Client: The target is the bacterial ribonuclease VapC: MLIDTDVLIWHLRGNARAEGVIERGATKAISVVTYMEIAQGLRNKEEARRWQSLLANFDISVLQIEERVSSKAMFWMDEFALSHGLEIPDALIAATAETHGLVLLTGNSSDYRFLPGLTIKPFKP

The starting minibinder is: MLSPRFYAPPRALPRFLRALPRIYRRAARKALRKAQGPKPMLADYIFRKAYRKAGHMAGRRAGVPPALADVYIDEGVRRYREELD

Here is the predicted structure of the unmutated complex.
Amino acid sequence: MLIDTDVLIWHLRGNARAEGVIERGATKAISVVTYMEIAQGLRNKEEARRWQSLLANFDISVLQIEERVSSKAMFWMDEFALSHGLEIPDALIAATAETHGLVLLTGNSSDYRFLPGLTIKPFKP
Amino acid sequence: MLSPRFYAPPRALPRFLRALPRIYRRAARKALRKAQGPKPMLADYIFRKAYRKAGHMAGRRAGVPPALADVYIDEGVRRYREELD
């Protein structure tokens, strides 16, 4: 599964549902966009250590933006930026999930549900 | 004078800037509600996402280029994060 940014932030805040869903996941990945969004939100070295520990403890892979990912995101921006307000980070995260055949775990299903071919697992904190 | 990425018609920028305070307040209320209280990292993330999305839409409606709109949207994002500290 590909884990969206909000789910990881809930986990970093100690949310039991986020911890349980992530712990039970067989294969866990995030987009490099999610990695950068969390890094941008870190306030100190203690939070940075907790972040790195979370990645290591759950064996979470960081998926890079390869050409197929950026091409898919670009296509979706052309189709949905004007009509649905699709933002670049969401397009890249969703394209990472779609191109790798991964289910996207997110608490913001409304930001993604209009994207064709994307499988979404809703997260409720 | 400026790069085309930063040009906007005379009325576009003022129209956009007048919309930002309402967009800011709505994003801040959403962040507080969704984070279920003052959770700085979560509130910051929810605010950034909501404010950028609504800010970009307002910029497009007003005719402000994305690069120019981002100057002001990013200022609001930094201000919100400072208020959380």
């Amino acid at each position: 599964m590909l884990i969206d940014t909000d789910v990881l932030i809930w986990h970093l805040r100690g949310n039991a549902r986020a911890e349980g869903v992530i712990e039970r996941g067989a294969t866990k990945a995030i987009s490099v966009v999610t990695y950068m969004e969390i890094a941008q939100g870190l306030r100190n070295k203690e939070e940075a250590r907790r972040w790195q520990s979370l990645l290591a403890n759950f064996d979470i892979s960081v998926l890079q933006i390869e050409e197929r990912v950026s091409s898919k995101a670009m296509f979706w921006m052309d189709e949905f930026a004007l009509s649905h307000g699709l933002e670049i980070p969401d397009a890249l995260i969703a394209a990472t999930a779609e191109t790798h055949g991964l289910v996207l775990l997110t608490g913001n299903s409304s930001d993604y549900r209009f994207l064709p071919g994307l499988t979404i697992k809703p997260f409720k904190p | 004078m400026l790069s085309p990425r930063f040009y906007a018609p005379p009325r576009a920028l003022p129209r956009f800037l007048r919309a930002l305070p309402r967009i800011y307040r709505r994003a801040a209320r959403k962040a507080l509600r969704k984070a279920q209280g003052p959770k700085p990292m979560l509130a910051d993330y929810i605010f950034r996402k909501a404010y950028r999305k609504a800010g970009h839409m307002a910029g497009r409606r007003a005719g402000v280029p994305p690069a120019l709109a981002d100057v002001y949207i990013d200022e609001g994002v930094r201000r919100y994060r400072e208020e959380l500290d």

Consultant: All structures and binding changes discussed here are computed predictions, not laboratory measurements.

Client: The first step is K34G. In the binder's first helix, K34 only grazes target W10. What happens?

Consultant: Predicted affinity holds steady, and the starting design remains the incumbent. Glycine also grazes W10, while binder Q36 settles against it. The lysine side chain seems to contribute little.

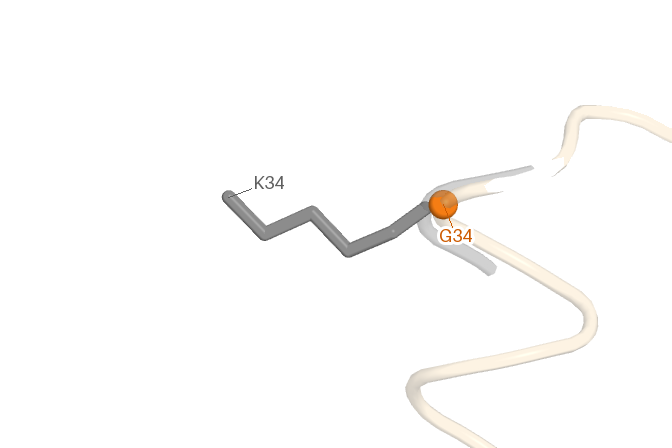
K34G, with no target residue near enough to draw; close-ups show old side chains in gray, new ones in orange and target residues in blue. In every panel, a dashed line is a polar contact in that particular model; some don't hold up in repeat predictions, and the text doesn't count them.

Client: What about Y45N? In the binder's second helix, Y45 rests against target T5, D6 and I9.

Consultant: The binder becomes far less likely to bind, by the model, which cannot place it reliably. Asparagine presumably fails to cover the surface that the aromatic ring covers.

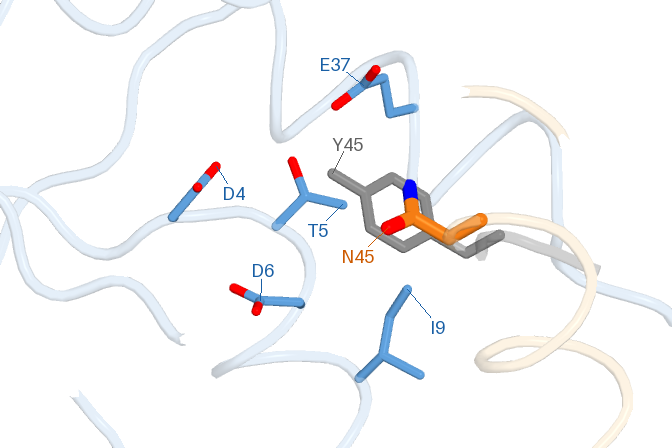
Y45N beside target D4, T5, D6, I9 and E37.

Client: And P40D+Y45N? P40, early in that same helix, leans on target R43.

Consultant: Predicted affinity is about level with the incumbent's, so neither mutation is kept. D40 forms a salt bridge with target R13, and N45 touches I9, though binder K49 loses its bridge to target D111. Since Y45N alone is so costly, P40D appears to compensate, perhaps by anchoring the binder at R13.

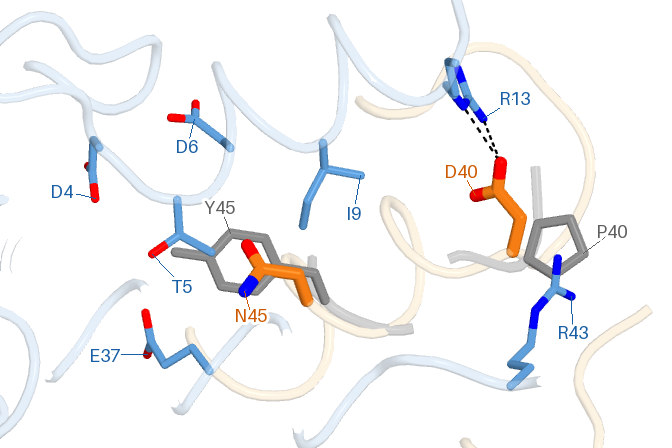
P40D+Y45N with target D4, T5, D6, I9, R13, E37 and R43.

Client: Next is A35V, in the first helix, where alanine brushes target W10.

Consultant: Predicted affinity decreases. Valine makes no lasting contact with the target. The contacts do not explain the loss, although β-branched residues generally suit helices less well than alanine does.

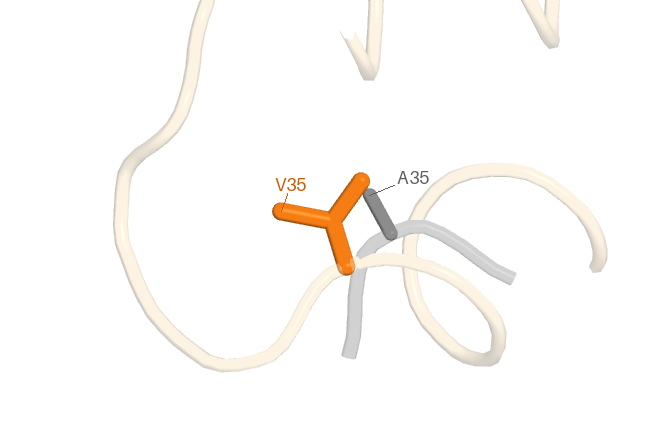
A35V, with no target residue close enough to show.

Client: How does K53Y+R81Y fare? K53, in the second helix, lies against target G85 and E87 and pairs with D111. R81, in the third, hydrogen-bonds to the backbone of target Q40 and L42.

Consultant: Predicted affinity falls sharply, and no trustworthy binding arrangement emerges. Tyrosine has neither lysine's charge nor arginine's set of hydrogen-bond donors, so either mutation, or both, could be responsible.

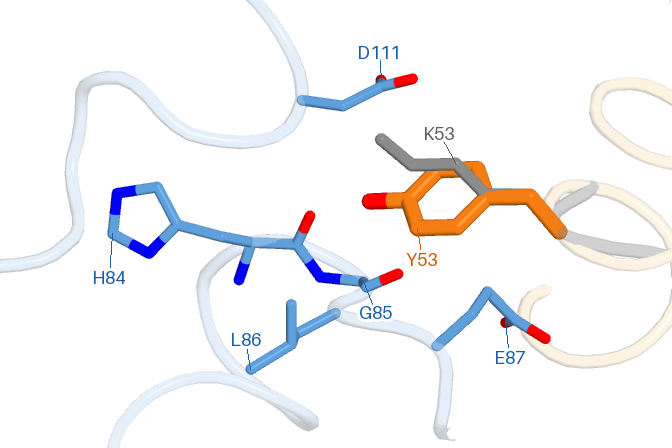
K53Y, with the variant laid onto the earlier design's pose, beside target H84, G85, L86, E87 and D111.

Client: Then comes H56R+D85Q. H56, in the second helix, touches and hydrogen-bonds to target E87, while the binder's terminal D85 skims target R43.

Consultant: By the model, this variant is much less likely to bind, and its placement is uncertain. Arginine complements glutamate in charge but may be too long for the histidine's spot. The loss of D85's charge could also matter.

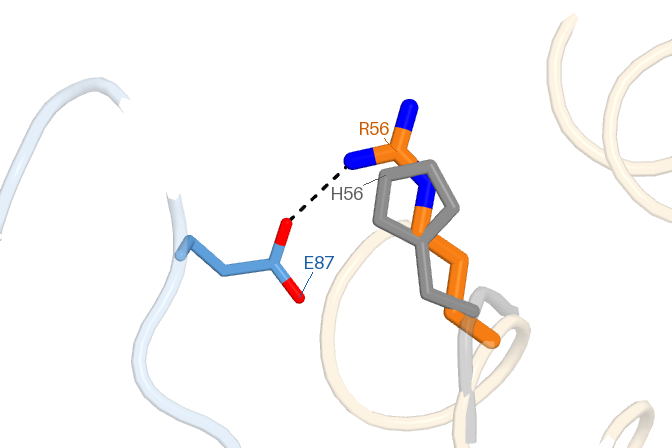
H56R next to target E87.

Client: What does R52K do? R52, also in the second helix, has only a marginal contact with target E87.

Consultant: Predicted affinity is essentially unchanged, and the incumbent stands. Lysine keeps the positive charge and the same faint contact, so this peripheral position seems to accept either residue.

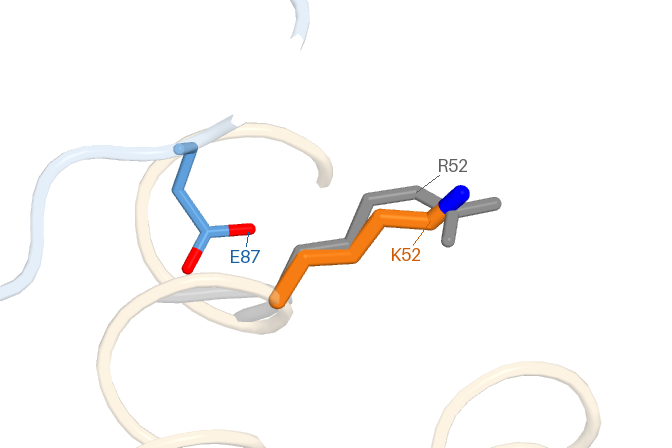
R52K near target E87.

Client: Now Q36G+K39D, in the loop before the second helix. Q36 brushes target W10, and K39 brushes target R13.

Consultant: Predicted affinity increases, and this becomes the incumbent. G36 has no persistent contact, while D39 lies against R13 and forms a salt bridge with it. Turning a like-charge encounter into an attractive one is a plausible reason, but glycine may also ease the loop's turn, and the two effects are not separated.

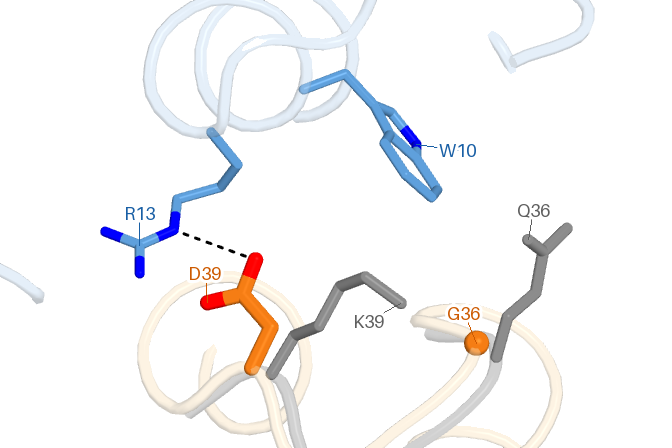
Q36G+K39D with target W10 and R13.

Client: From there, what about D39Q+D44N? D39 has that bridge to R13, and D44, in the second helix, just reaches target G41.

Consultant: The model makes binding less likely. Q39 still touches R13 but without the salt bridge, N44 has no stable contact, and binder R81 loses its hydrogen bond to target Q40. This fits a preference for an acid at 39, though D44N may share the blame.

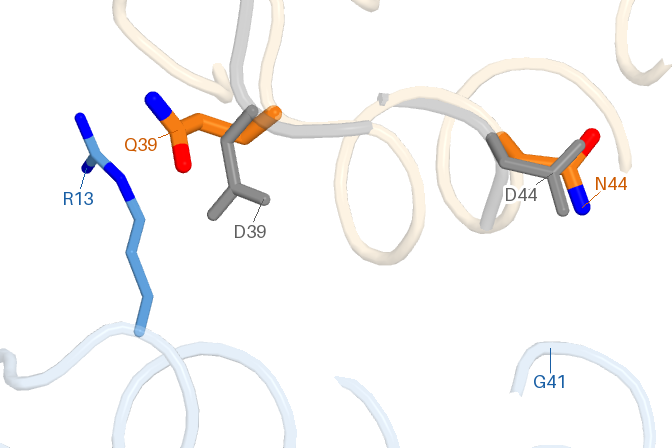
D39Q+D44N with target R13 and G41.

Client: Next is I46Y. I46 sits in the second helix and has no consistent contact with the target.

Consultant: Predicted affinity increases greatly, so I46Y joins the incumbent. The tyrosine rests on target D6 and hydrogen-bonds to W10. Nearby, binder Y45 gains a hydrogen bond to target N108, and M41 reaches target R13 and E47. A longer side chain with a polar tip probably spans a gap that isoleucine leaves open, helping its neighbors seat too.

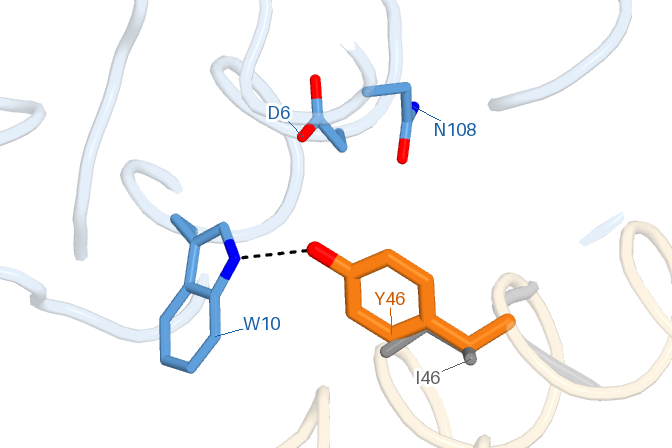
I46Y among target D6, W10 and N108.

Client: And D39Y+R81H? D39 pairs with target R13, while R81 bonds to the backbone of target Q40 and L42 and lies against G41.

Consultant: This pair lowers predicted affinity. Y39 touches R13 without a salt bridge, H81 only skims target G41 and R43, and binder M41 loses R13. Histidine is probably too short to reach the backbone carbonyls, but its cost cannot be told apart from that of the lost charge at 39.

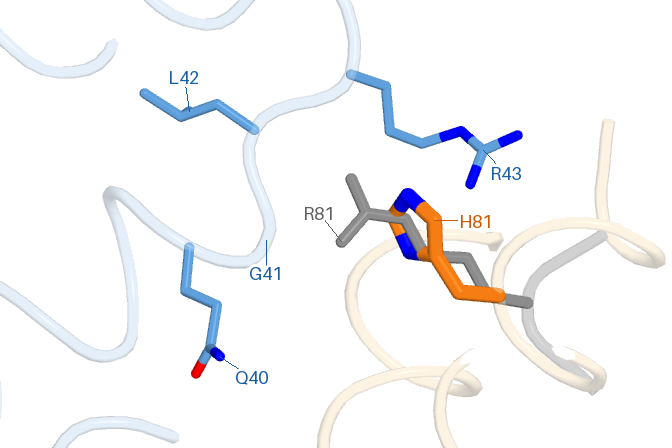
R81H beside target Q40, G41, L42 and R43.

Client: What about K34I? In the incumbent, K34 lightly touches target W10, G107 and N108.

Consultant: There is no appreciable change in predicted affinity, and the mutation is not kept. Isoleucine only grazes W10, while binder Y46 now also rests against it. As with glycine earlier, the side chain at 34 appears to matter little.

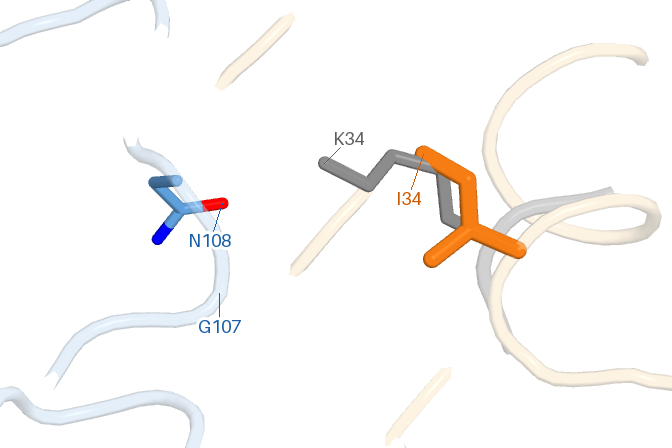
K34I with target G107 and N108.

Client: Then M41Y+L42K, in the second helix. Binder M41 contacts target I9, L12, R13 and E47, and binder L42 contacts I9, W10 and R13.

Consultant: Predicted affinity decreases steeply. Y41 keeps I9 and R13, gains target G41 and a hydrogen bond to the backbone of I38, but gives up L12 and E47. K42 retains leucine's partners, and binder Y46 slips off target D6. A rigid ring may fit poorly, and lysine brings positive charge to a greasy patch beside R13. Either could account for the drop.

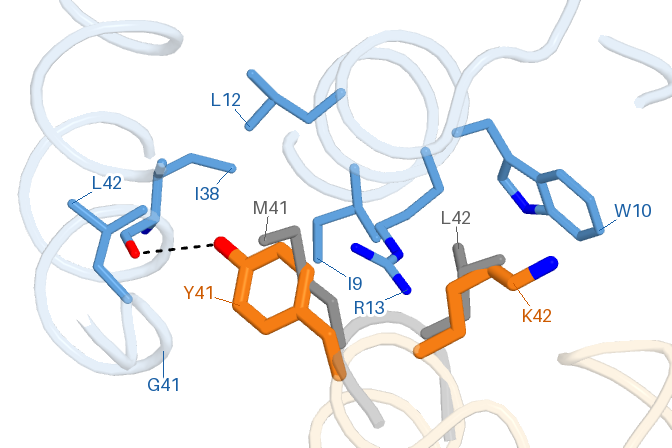
M41Y+L42K with target I9, W10, L12, R13, I38, G41 and L42.

Client: How about L42F+D44V? Binder L42 sits against target I9, W10 and R13, and D44 is at the fringe of target G41.

Consultant: Binding is less likely, by the model. F42 keeps I9 but otherwise moves to target L12, I38 and G41, and V44 makes no steady connection. Binder D39 trades R13 for a salt bridge with target R43, which P40 leaves. The binder seems to shift, possibly to accommodate the larger ring, though D44V may contribute.

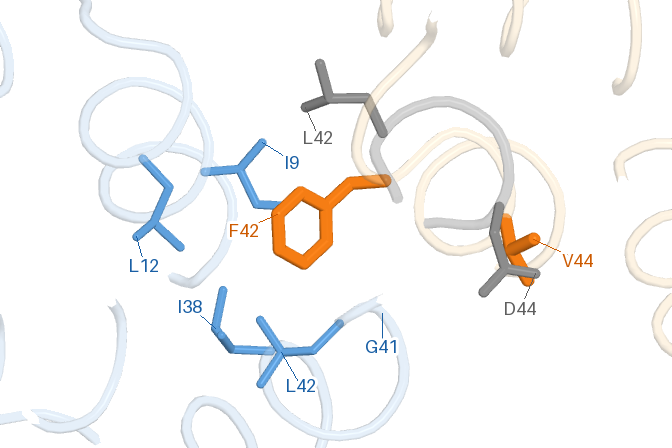
L42F+D44V, with the old binder laid onto the new pose, beside target I9, L12, I38, G41 and L42.

Client: What does M41N do? The methionine lies against target I9, L12, R13 and E47.

Consultant: Predicted affinity goes down. Asparagine hydrogen-bonds to R13 and E47, and binder Y46 gains a hydrogen bond to target D6, but position 41 no longer touches I9 or L12. The added polar bonds apparently do not repay the lost hydrophobic contact, perhaps because water already satisfies those charged groups.

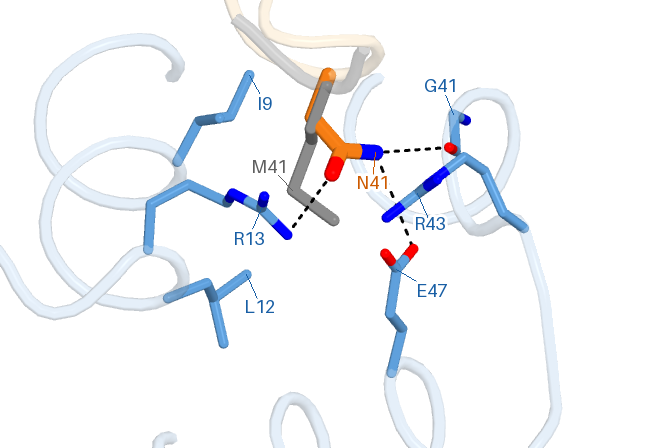
M41N among target I9, L12, R13, G41, R43 and E47.

Client: And D39M+R81G? D39 bridges to target R13, and R81 holds the target backbone at Q40 and L42 while touching G41.

Consultant: The design is far less likely to bind, according to the model. M39 lies against target W10 and R13 with no charge to pair, and G81 merely brushes R43. Binder P40, M41 and Y45 lose their links to target R43, E47 and N108, respectively. Removing both polar anchors probably loosens the wider interface, though their separate shares are unknown.

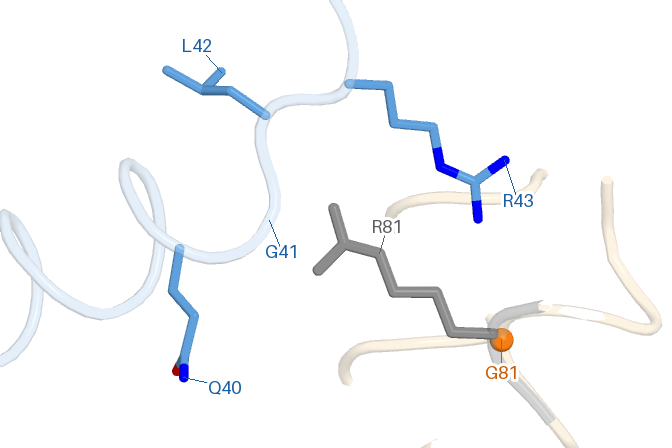
R81G beside target Q40, G41, L42 and R43.

Client: What about P40G, where the proline rests on target R43?

Consultant: Predicted affinity decreases, so the incumbent stays. Glycine hardly reaches R43, and binder M41 loses target R13 and E47, although binder D85 gains a salt bridge with R43. Proline probably supplies both contact and a firm start to the helix. Aspartate at this position earlier offered a salt bridge instead, whereas glycine has no such substitute.

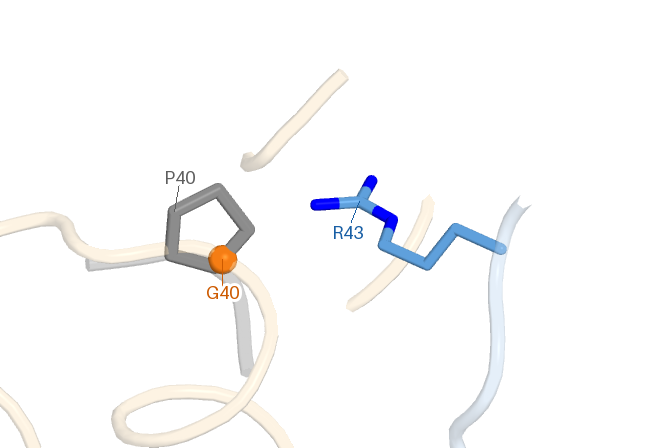
P40G next to target R43.

Client: Which design comes out best overall?

Consultant: The one carrying Q36G+K39D+I46Y, with much higher predicted affinity than the start and a confidently modelled interface. Its sequence is: MLSPRFYAPPRALPRFLRALPRIYRRAARKALRKAGGPDPMLADYYFRKAYRKAGHMAGRRAGVPPALADVYIDEGVRRYREELD

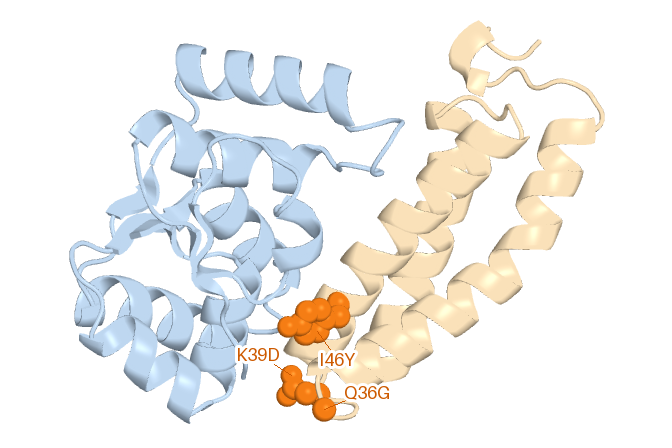
The final complex, with the target in pale blue, the binder in pale orange and side chains that differ from the start as orange spheres.

Client: So what does this target want from a binder?

Consultant: The predictions favor an interface built on the binder's second helix. Flexible or aliphatic hydrophobic residues, M41 and L42, cover the target's patch of I9, W10 and L12, with P40 against R43. Tyrosines at 45 and 46 combine ring contact around target D6 with hydrogen bonds to N108 and W10. The single mutation I46Y gives the clearest predicted gain.

Around that core, the predictions favor complementary polar groups: an acid at 39 facing target R13, K49 and K53 facing D90 and D111, H56 bonding to E87, and R81 reaching the backbone of target Q40 and L42. Support for 39, 42, 53, 56 and 81 comes from paired mutations, and for K49 from contacts alone.

Position 34 appears tolerant, and 52 accepts lysine. The predictions argue against a small polar residue at 41, shrinking Y45 without compensation, glycine at 40 and valine at 35. Less certainly, they also disfavor aromatic rings at 41 or 42, positive charge at 42, and removing the charged anchors at 39 and 81.